A tryptophan sits on a helix of the hydrogenase expression/formation protein, at a site that also offers small hydrophobic side chains and several acidic ones. That protein is our target, and the binder is a 76-residue miniprotein that lays two helices against the site.

The target sequence is: MSKAIKRLTNDLGYPLLDAASYDDFASAKGERVVFLTGDPVKNLETDDVAAILPELVQAFQYRFKPAVVDRAIEQSLRERYDVWPTPSLLFLRDGALIGAVPKVREWPDYLSEIKSILDRPQPATAQ

The starting binder is: VSREDVERAIRALEDVVEFYGEIIMLRARHLRDAVRYSSSVEDVREAHRQLVRRVILHGAIILDHVEHIARLIAQL

Here is the predicted structure of the unmutated complex.
């Protein structure tokens, strides 16, 4: 893992979700953001998103809880949610995808896009 | 607002400046390499565009931290 991703998991305590832990985190009540990193060696944008993710969590006053997705399950989640670019931030509410922010955005665009995603009506409850 | 709240906000600023500075330096190095070794002017232009975008992105976040500290100081 890159230094920027290790800062998230090791210093800031973000969960690193694998096949055993993903569903429990994602299905929990409330809003979550899961970070599909892509390969940090091949994609310089990965570290850019990793660097600003804590600032996004703070900007929205910890409304959504963050986690990093283990590369081993990344492809299965890209297929599951039909979100293919990496890096990507996937926003979940009560287990359902409510939106995604792919690649790197400008700071005002992050704020407006995430606000729009969070303002969506409560999705149907997954049963 | 306590003085400890202000100190905590200052430490947060210090951490992001140090970390973002490393990212910006990597982009600057990438641009220098493109200038030195790439035969494509478009590669140089793209590397420069990426450097500008990172400075703007990280600069905006740094300014938000600085404004937050100013607001806390006003409430001491």
């Amino acid at each position: 893992m890159s230094k920027a991703i290790k800062r998230l998991t090791n210093d800031l305590g973000y969960p690193l979700l694998d096949a055993a832990s993903y569903d429990d985190f994602a299905s929990a009540k409330g809003e979550r953001v899961v970070f599909l990193t892509g390969d940090p060696v091949k994609n310089l944008e990965t570290d850019d998103v990793a660097a600003i993710l804590p600032e996004l969590v703070q900007a929205f006053q910890y409304r959504f809880k963050p986690a990093v997705v283990d590369r081993a399950i990344e492809q299965s989640l890209r297929e599951r949610y039909d979100v293919w670019p990496t890096p990507s931030l996937l926003f979940l509410r009560d287990g359902a995808l409510i939106g995604a922010v792919p690649k790197v955005r400008e700071w005002p665009d992050y704020l407006s896009e995430i606000k729009s995603i969070l303002d969506r009506p409560q999705p149907a409850t997954a049963q | 607002v306590s003085r400890e709240d202000v100190e905590r906000a200052i430490r947060a600023l210090e951490d992001v400046v140090e970390f973002y500075g490393e990212i910006i330096m990597l982009r600057a190095r990438h641009l220098r390499d493109a200038v030195r070794y790439s035969s494509s002017v478009e590669d140089v232009r793209e590397a420069h565009r990426q450097l500008v975008r990172r400075v703007i992105l990280h600069g905006a976040i740094i300014l938000d931290h600085v404004e937050h500290i100013a607001r806390l100081i006003a409430q001491l």

Every structure here is computed, and each change in binding reflects how a prediction model rates the variant's interface, with nothing measured. Each round makes a mutation in the parent, the best binder so far, and the variant takes over only if it ranks higher.

## Round 1: L57F

The binder's L57, on helix 2, rests against the target's I52 and W107. What happens if it becomes phenylalanine? Predicted affinity falls, and the variant cannot be placed on the target with confidence. Both side chains are hydrophobic, so the ring's size or shape is the likely problem.

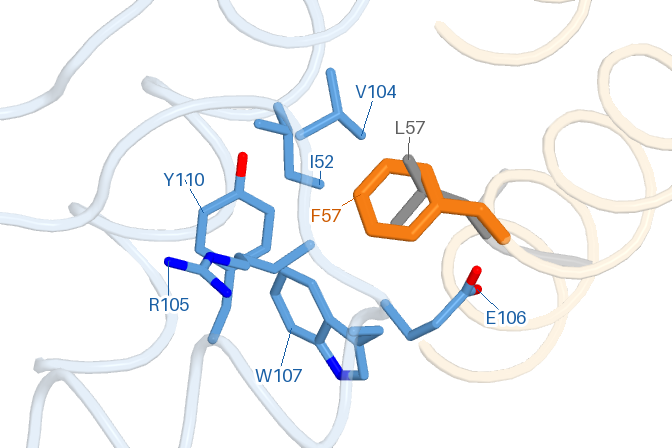
L57F with the old side chain in gray, the new one in orange, and target residues including I52, W107 and Y110 in blue. In every panel, a dashed line is a polar contact in that particular model; some don't hold up in repeat predictions, and the text doesn't count them.

## Round 2: H65F

Further along helix 2, H65 touches the target's E55 and hydrogen-bonds to it. Can phenylalanine stand in? The swap is computed to be unfavorable. No reliable pose emerges, but a phenyl ring cannot donate histidine's hydrogen bond, which may account for the loss.

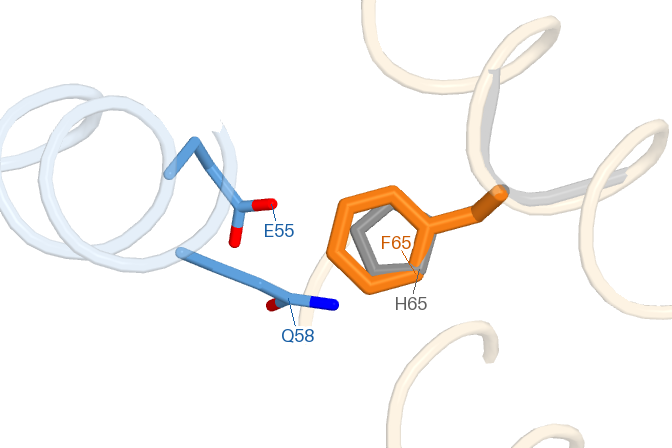
H65F laid onto the parent's pose, with target residues E55 and Q58.

## Round 3: R27K

On binder helix 1, R27 leans on the target's L44 and forms a salt bridge with its D48. Does lysine serve as well? Predicted affinity decreases, and the binding geometry becomes uncertain. Lysine keeps the positive charge, so side-chain shape or hydrogen-bond geometry probably matters here.

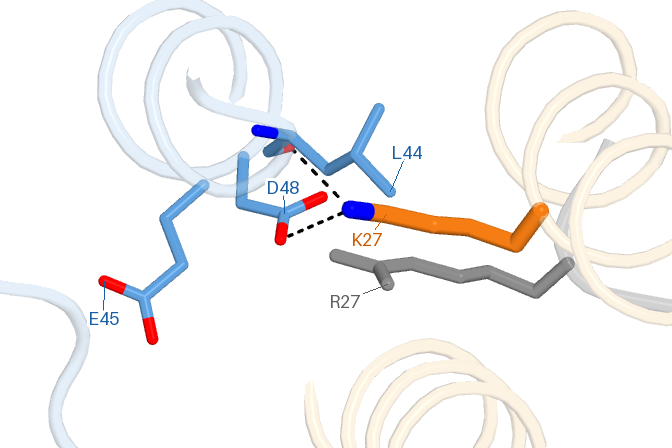
R27K beside the target's L44, E45 and D48.

## Round 4: I61H

The binder's I61 nestles among the target's I52, E55 and W107. How does histidine fare there? The variant is predicted to bind worse and has no trustworthy pose. A polar ring is plausibly a poor partner for the nonpolar surfaces of I52 and W107.

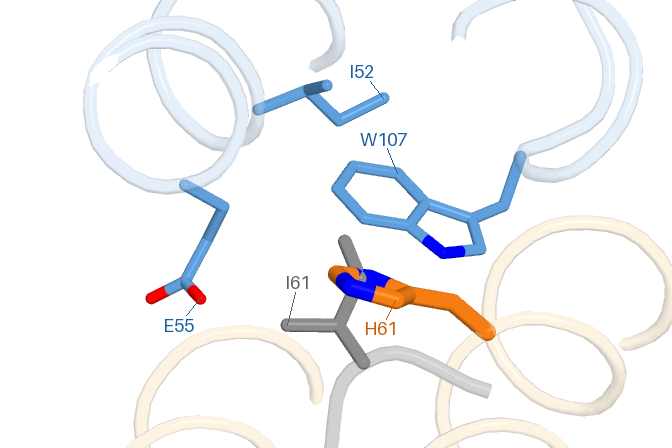
I61H with the target's I52, E55 and W107.

## Round 5: I56V

I56, on binder helix 2, only grazes the target's E106. Does trimming it to valine matter? Predicted affinity stays about level, so the parent keeps isoleucine. Valine makes the same glancing contact, suggesting that the missing carbon contributes little.

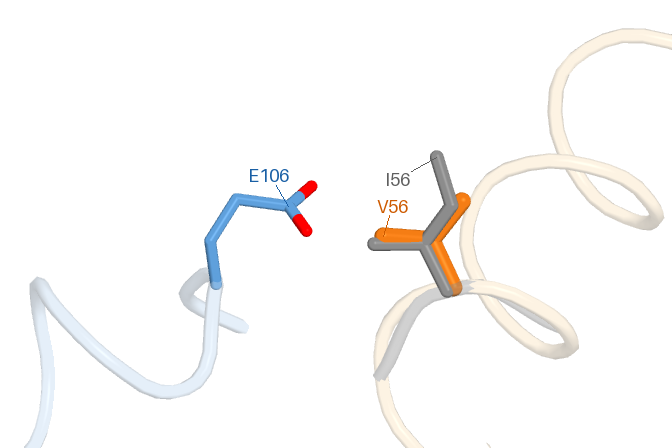
I56V near the target's E106.

## Round 6: L57G

What if the binder's L57, which lies against the target's I52 and W107, loses its side chain altogether? With glycine, predicted affinity falls, and the model settles on no clear arrangement. Glycine removes hydrophobic surface and tends to loosen helices, and either effect could be responsible.

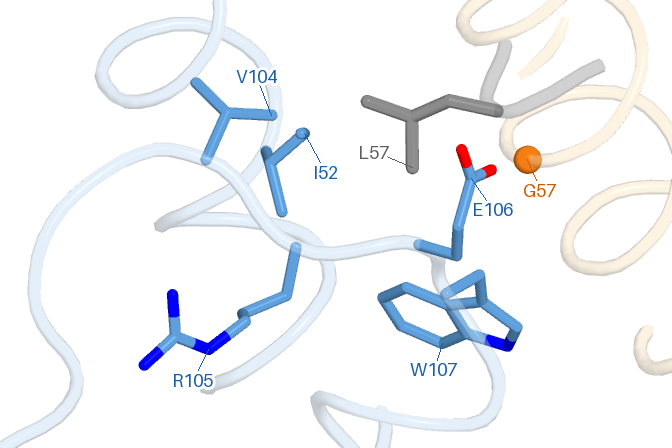
L57G amid target residues including I52, E106 and W107.

## Round 7: F19W

F19, on binder helix 1, covers the target's A4, R7 and A51. What does the larger ring system of tryptophan do? Predicted affinity rises, and F19W joins the parent.

W19 lies against the target's K3, A4 and R7. Nearby, the binder's V16 now meets the target's E55 and the binder's I23 reaches the target's D47 and A51, while binder Y20 leaves A51. The broad indole may suit the long aliphatic stems of lysine and arginine, and the shifted neighboring contacts may also help.

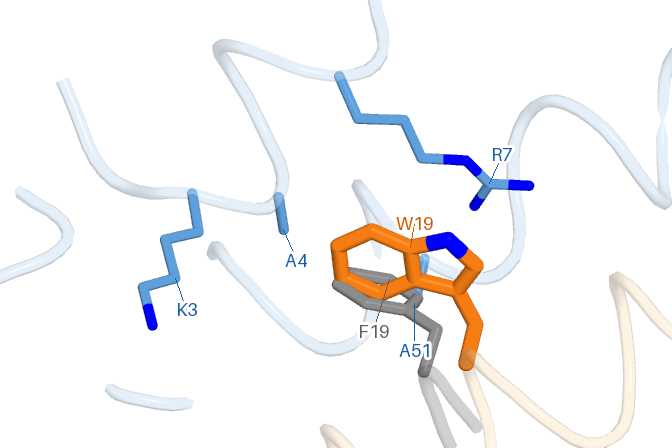
F19W with the target's K3, A4, R7 and A51.

## Round 8: L57R

The binder's L57 contacts the target's I52 and W107, with acidic target residues close by. Is arginine a match for this spot? Predicted affinity falls steeply, leaving no dependable pose. The likely cost is pushing a charged group into a hydrophobic contact.

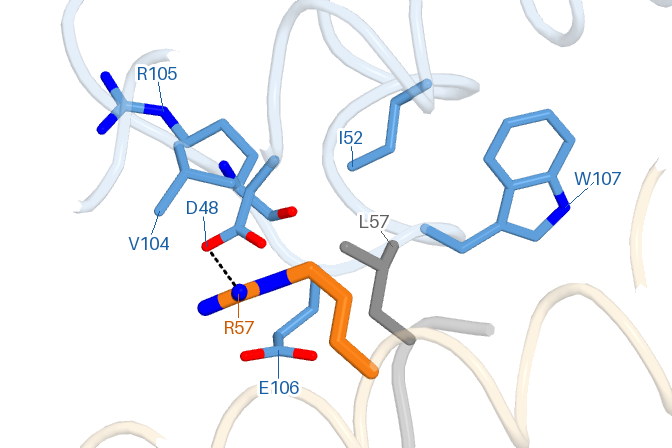
L57R among target residues including D48, I52, E106 and W107.

## Round 9: I56K

The binder's I56 just brushes the target's negatively charged E106. How does a positively charged lysine do? It is computed to be strongly unfavorable. The complex is too uncertain to show a salt bridge or explain the loss, though the position may simply prefer a nonpolar side chain.

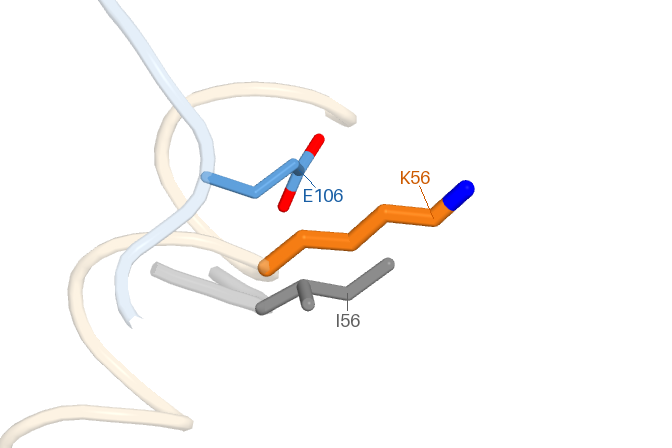
I56K beside the target's E106.

## Round 10: R27H

The parent still has R27, touching the target's L44 and pairing with its D48. What changes with histidine? Predicted affinity increases sharply, and R27H is carried forward alongside F19W.

H27 presses against both L44 and D48 and hydrogen-bonds to D48, while the binder's L57 gains contact with the target's Y110. Taken with the lysine result, this suggests that a compact ring able to pack and hydrogen-bond counts for more than positive charge.

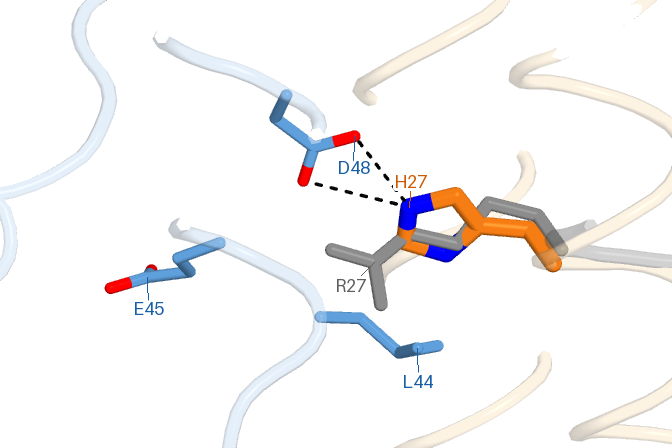
R27H with the target's L44, E45 and D48.

## Round 11: V16Y

V16, on binder helix 1, sits against the target's E55. What comes of a much larger tyrosine? The variant is predicted to bind worse.

Y16 still touches E55, but contacts shift elsewhere. The target's D48 gains packing and a hydrogen bond from binder H58 and loses binder I23, and binder L57 parts from the target's Y110. The bulky ring may nudge the helices into a poorer fit.

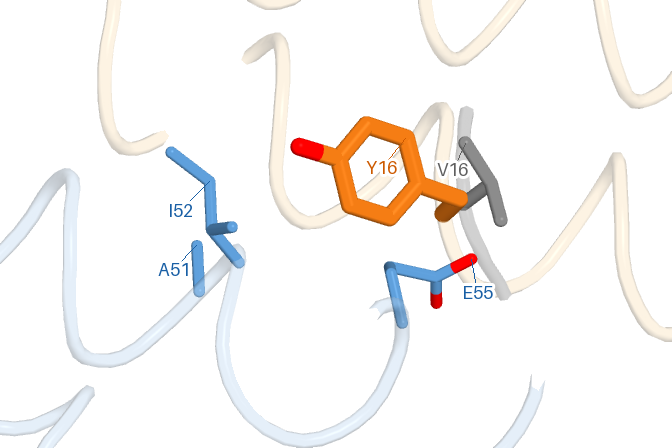
V16Y near the target's A51, I52 and E55.

## Round 12: D64M

D64, on binder helix 2, hydrogen-bonds to the target's W107. How does a hydrophobic methionine compare? Predicted affinity decreases sharply.

M64 lies against W107 without the hydrogen bond. The binder also loses the contacts of its I23 with target A51 and its L57 with target Y110. Aspartate's bond to the indole NH probably helps position the binder in a way that packing alone does not.

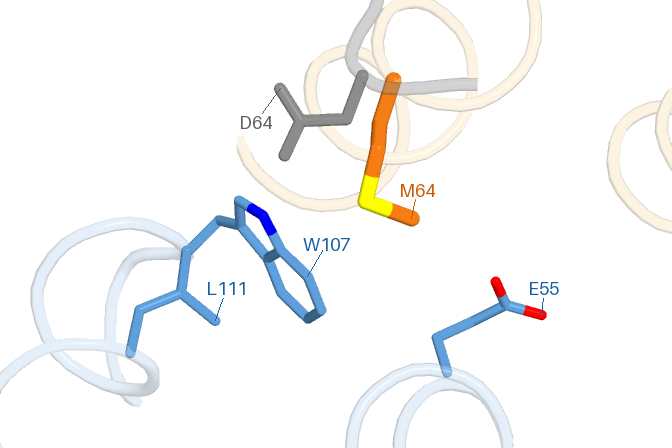
D64M with the target's E55, W107 and L111.

## Round 13: E22Q

On binder helix 1, E22 forms a salt bridge with the target's K3. Can glutamine, similar in shape but neutral, do the job? Predicted affinity falls. Q22 hardly reaches K3, which points to charge as the basis of this contact.

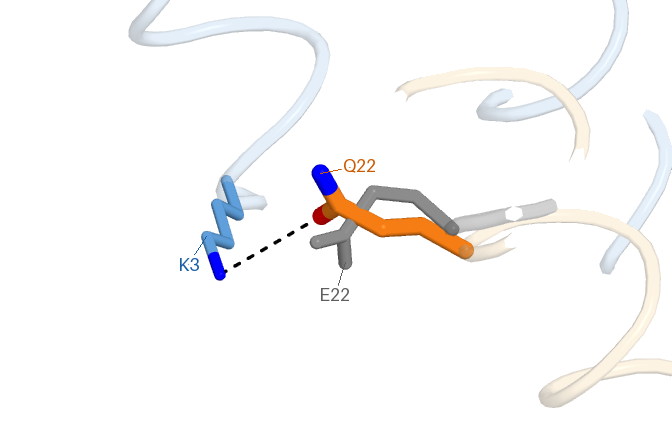
E22Q beside the target's K3.

## Round 14: W19Y

The binder's W19 spans the target's K3, A4 and R7. What about tyrosine, another aromatic? The variant is predicted to bind far worse.

Y19 touches the target's A4, R7 and A51 and hydrogen-bonds to the A4 backbone, but misses K3, as phenylalanine does. The reach of the larger ring appears to be worth more than the added hydrogen bond.

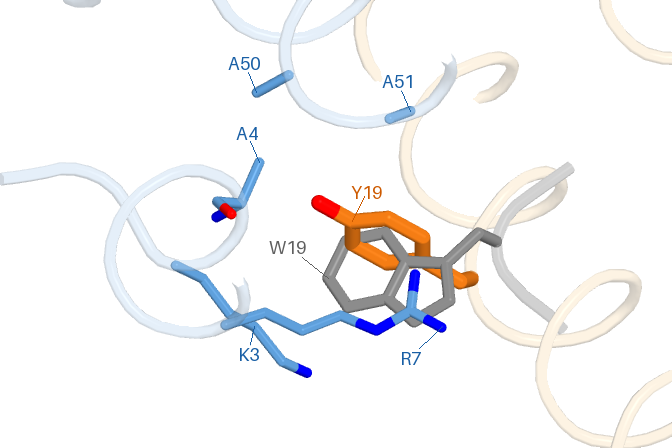
W19Y with the target's K3, A4, R7, A50 and A51.

## Round 15: I56N

The binder's I56 has only a faint contact with the target's E106. How does polar, uncharged asparagine fare? The mutation is computed to be unfavorable.

N56 remains marginal to the interface, and binder I23 loses touch with the target's D48. With valine tolerated and lysine disfavored, hydrophobicity here may support the binder's own structure, though the contacts do not settle it.

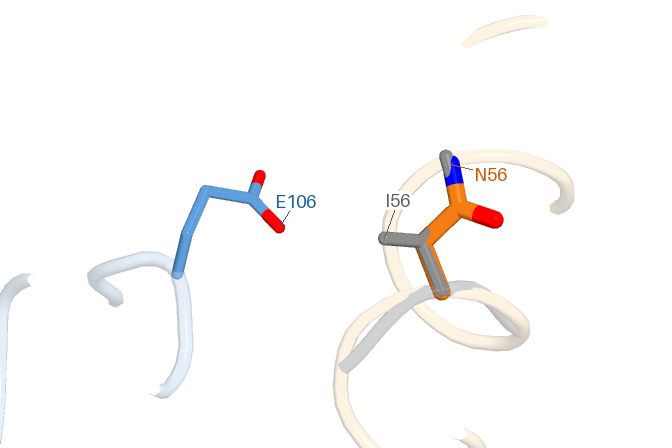
I56N near the target's E106.

## Round 16: V44I

V44, on binder helix 2, makes no consistent contact with the target. Does isoleucine make a difference? Predicted affinity is essentially unchanged, and valine stays. The new side chain also stays clear of the target, so this conservative swap probably has little to act on.

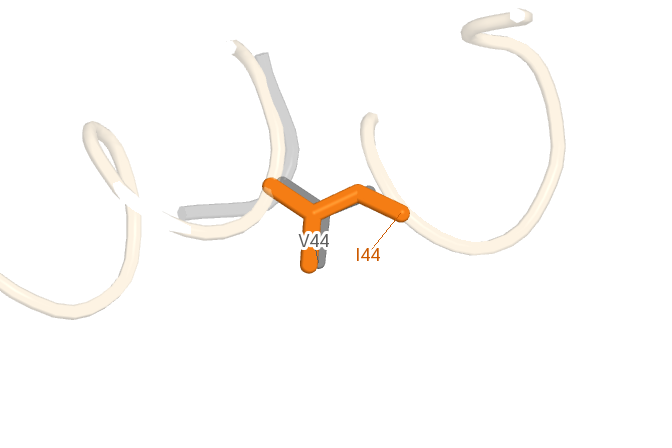
V44I in the binder, with no target residue close enough to draw.

## Round 17: L57V

The binder's L57 now fits against the target's I52, W107 and Y110. Is the smaller valine an equivalent? Predicted affinity falls a long way.

V57 keeps I52 and W107 but trades Y110 for the target's E106, and binder H58 picks up a contact with I52. Given the phenylalanine, glycine and arginine results, the position seems to need leucine's length and shape as well as its hydrophobicity.

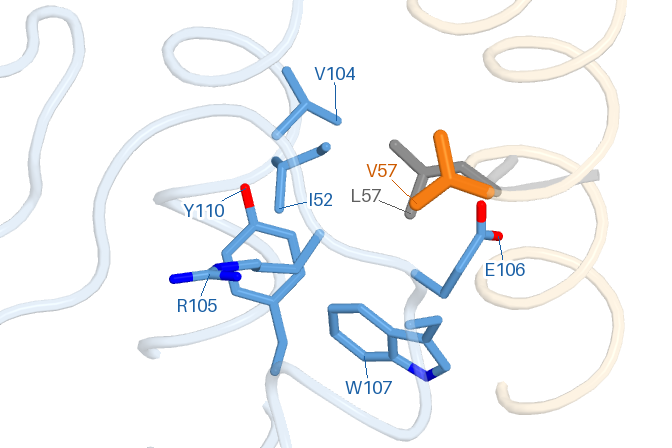
L57V amid target residues including I52, E106, W107 and Y110.

## Round 18: R54S

R54, on binder helix 2, forms salt bridges with the target's E45 and D48 and lies against its D48 and V104. What happens when it shrinks to serine? Predicted affinity rises, and the mutation is kept.

S54 hydrogen-bonds to D48. Over on helix 1, W19 gains the target's A51, and Y20 settles onto the target's A51 and I52. Removing the long arginine may let the binder seat more snugly, outweighing the lost salt bridges.

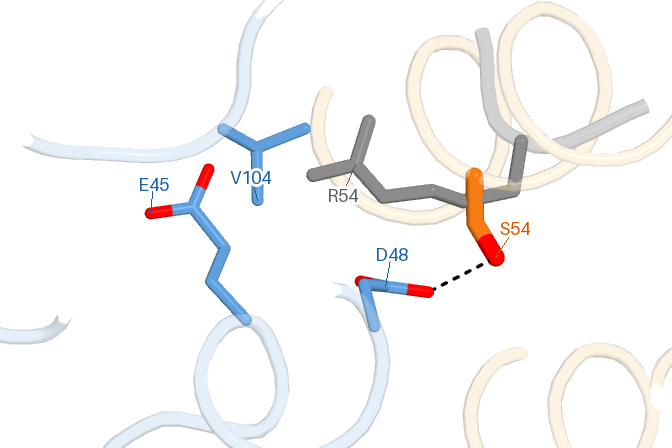
R54S with the target's E45, D48 and V104.

## What this target wants

The best design in the series carries F19W+R27H+R54S. It is predicted to bind far better than the start, with a confidently modelled interface.

Its sequence is: VSREDVERAIRALEDVVEWYGEIIMLHARHLRDAVRYSSSVEDVREAHRQLVRSVILHGAIILDHVEHIARLIAQL

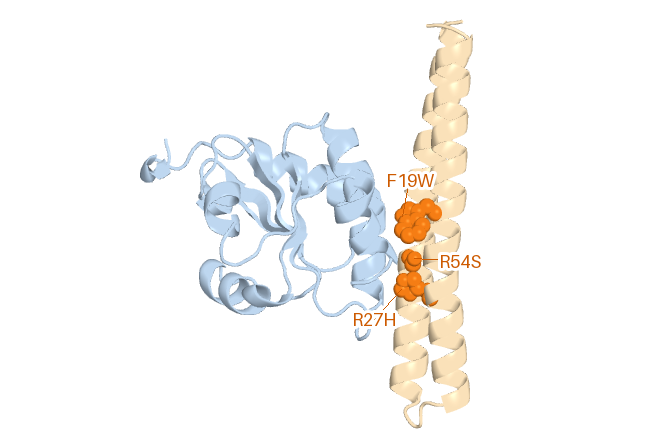
The whole final complex, with the target in pale blue, the binder in pale orange and the side chains of F19W+R27H+R54S as orange spheres.

The predictions favor an aliphatic center against the target's I52 and W107, supplied by the binder's L57 and I61. Leucine outranks every replacement tried at 57, and isoleucine outranks histidine at 61. Beside this center they favor hydrogen-bonding side chains, with binder D64 meeting target W107 and binder H65 meeting target E55.

On binder helix 1, they favor a broad tryptophan at 19 over the target's K3, A4, R7 and A51, and a negative charge at 22 for K3. Around the target's D48, compact hydrogen-bonding residues, histidine at binder position 27 and serine at 54, rank above arginine despite its salt bridges.

The binder changes that the predictions warn against are resizing or charging position 57, putting polar residues at 56, adding a bulky ring at 16, shrinking the ring at 19, and trading the hydrogen bonds at 64 and 65 for hydrophobic side chains.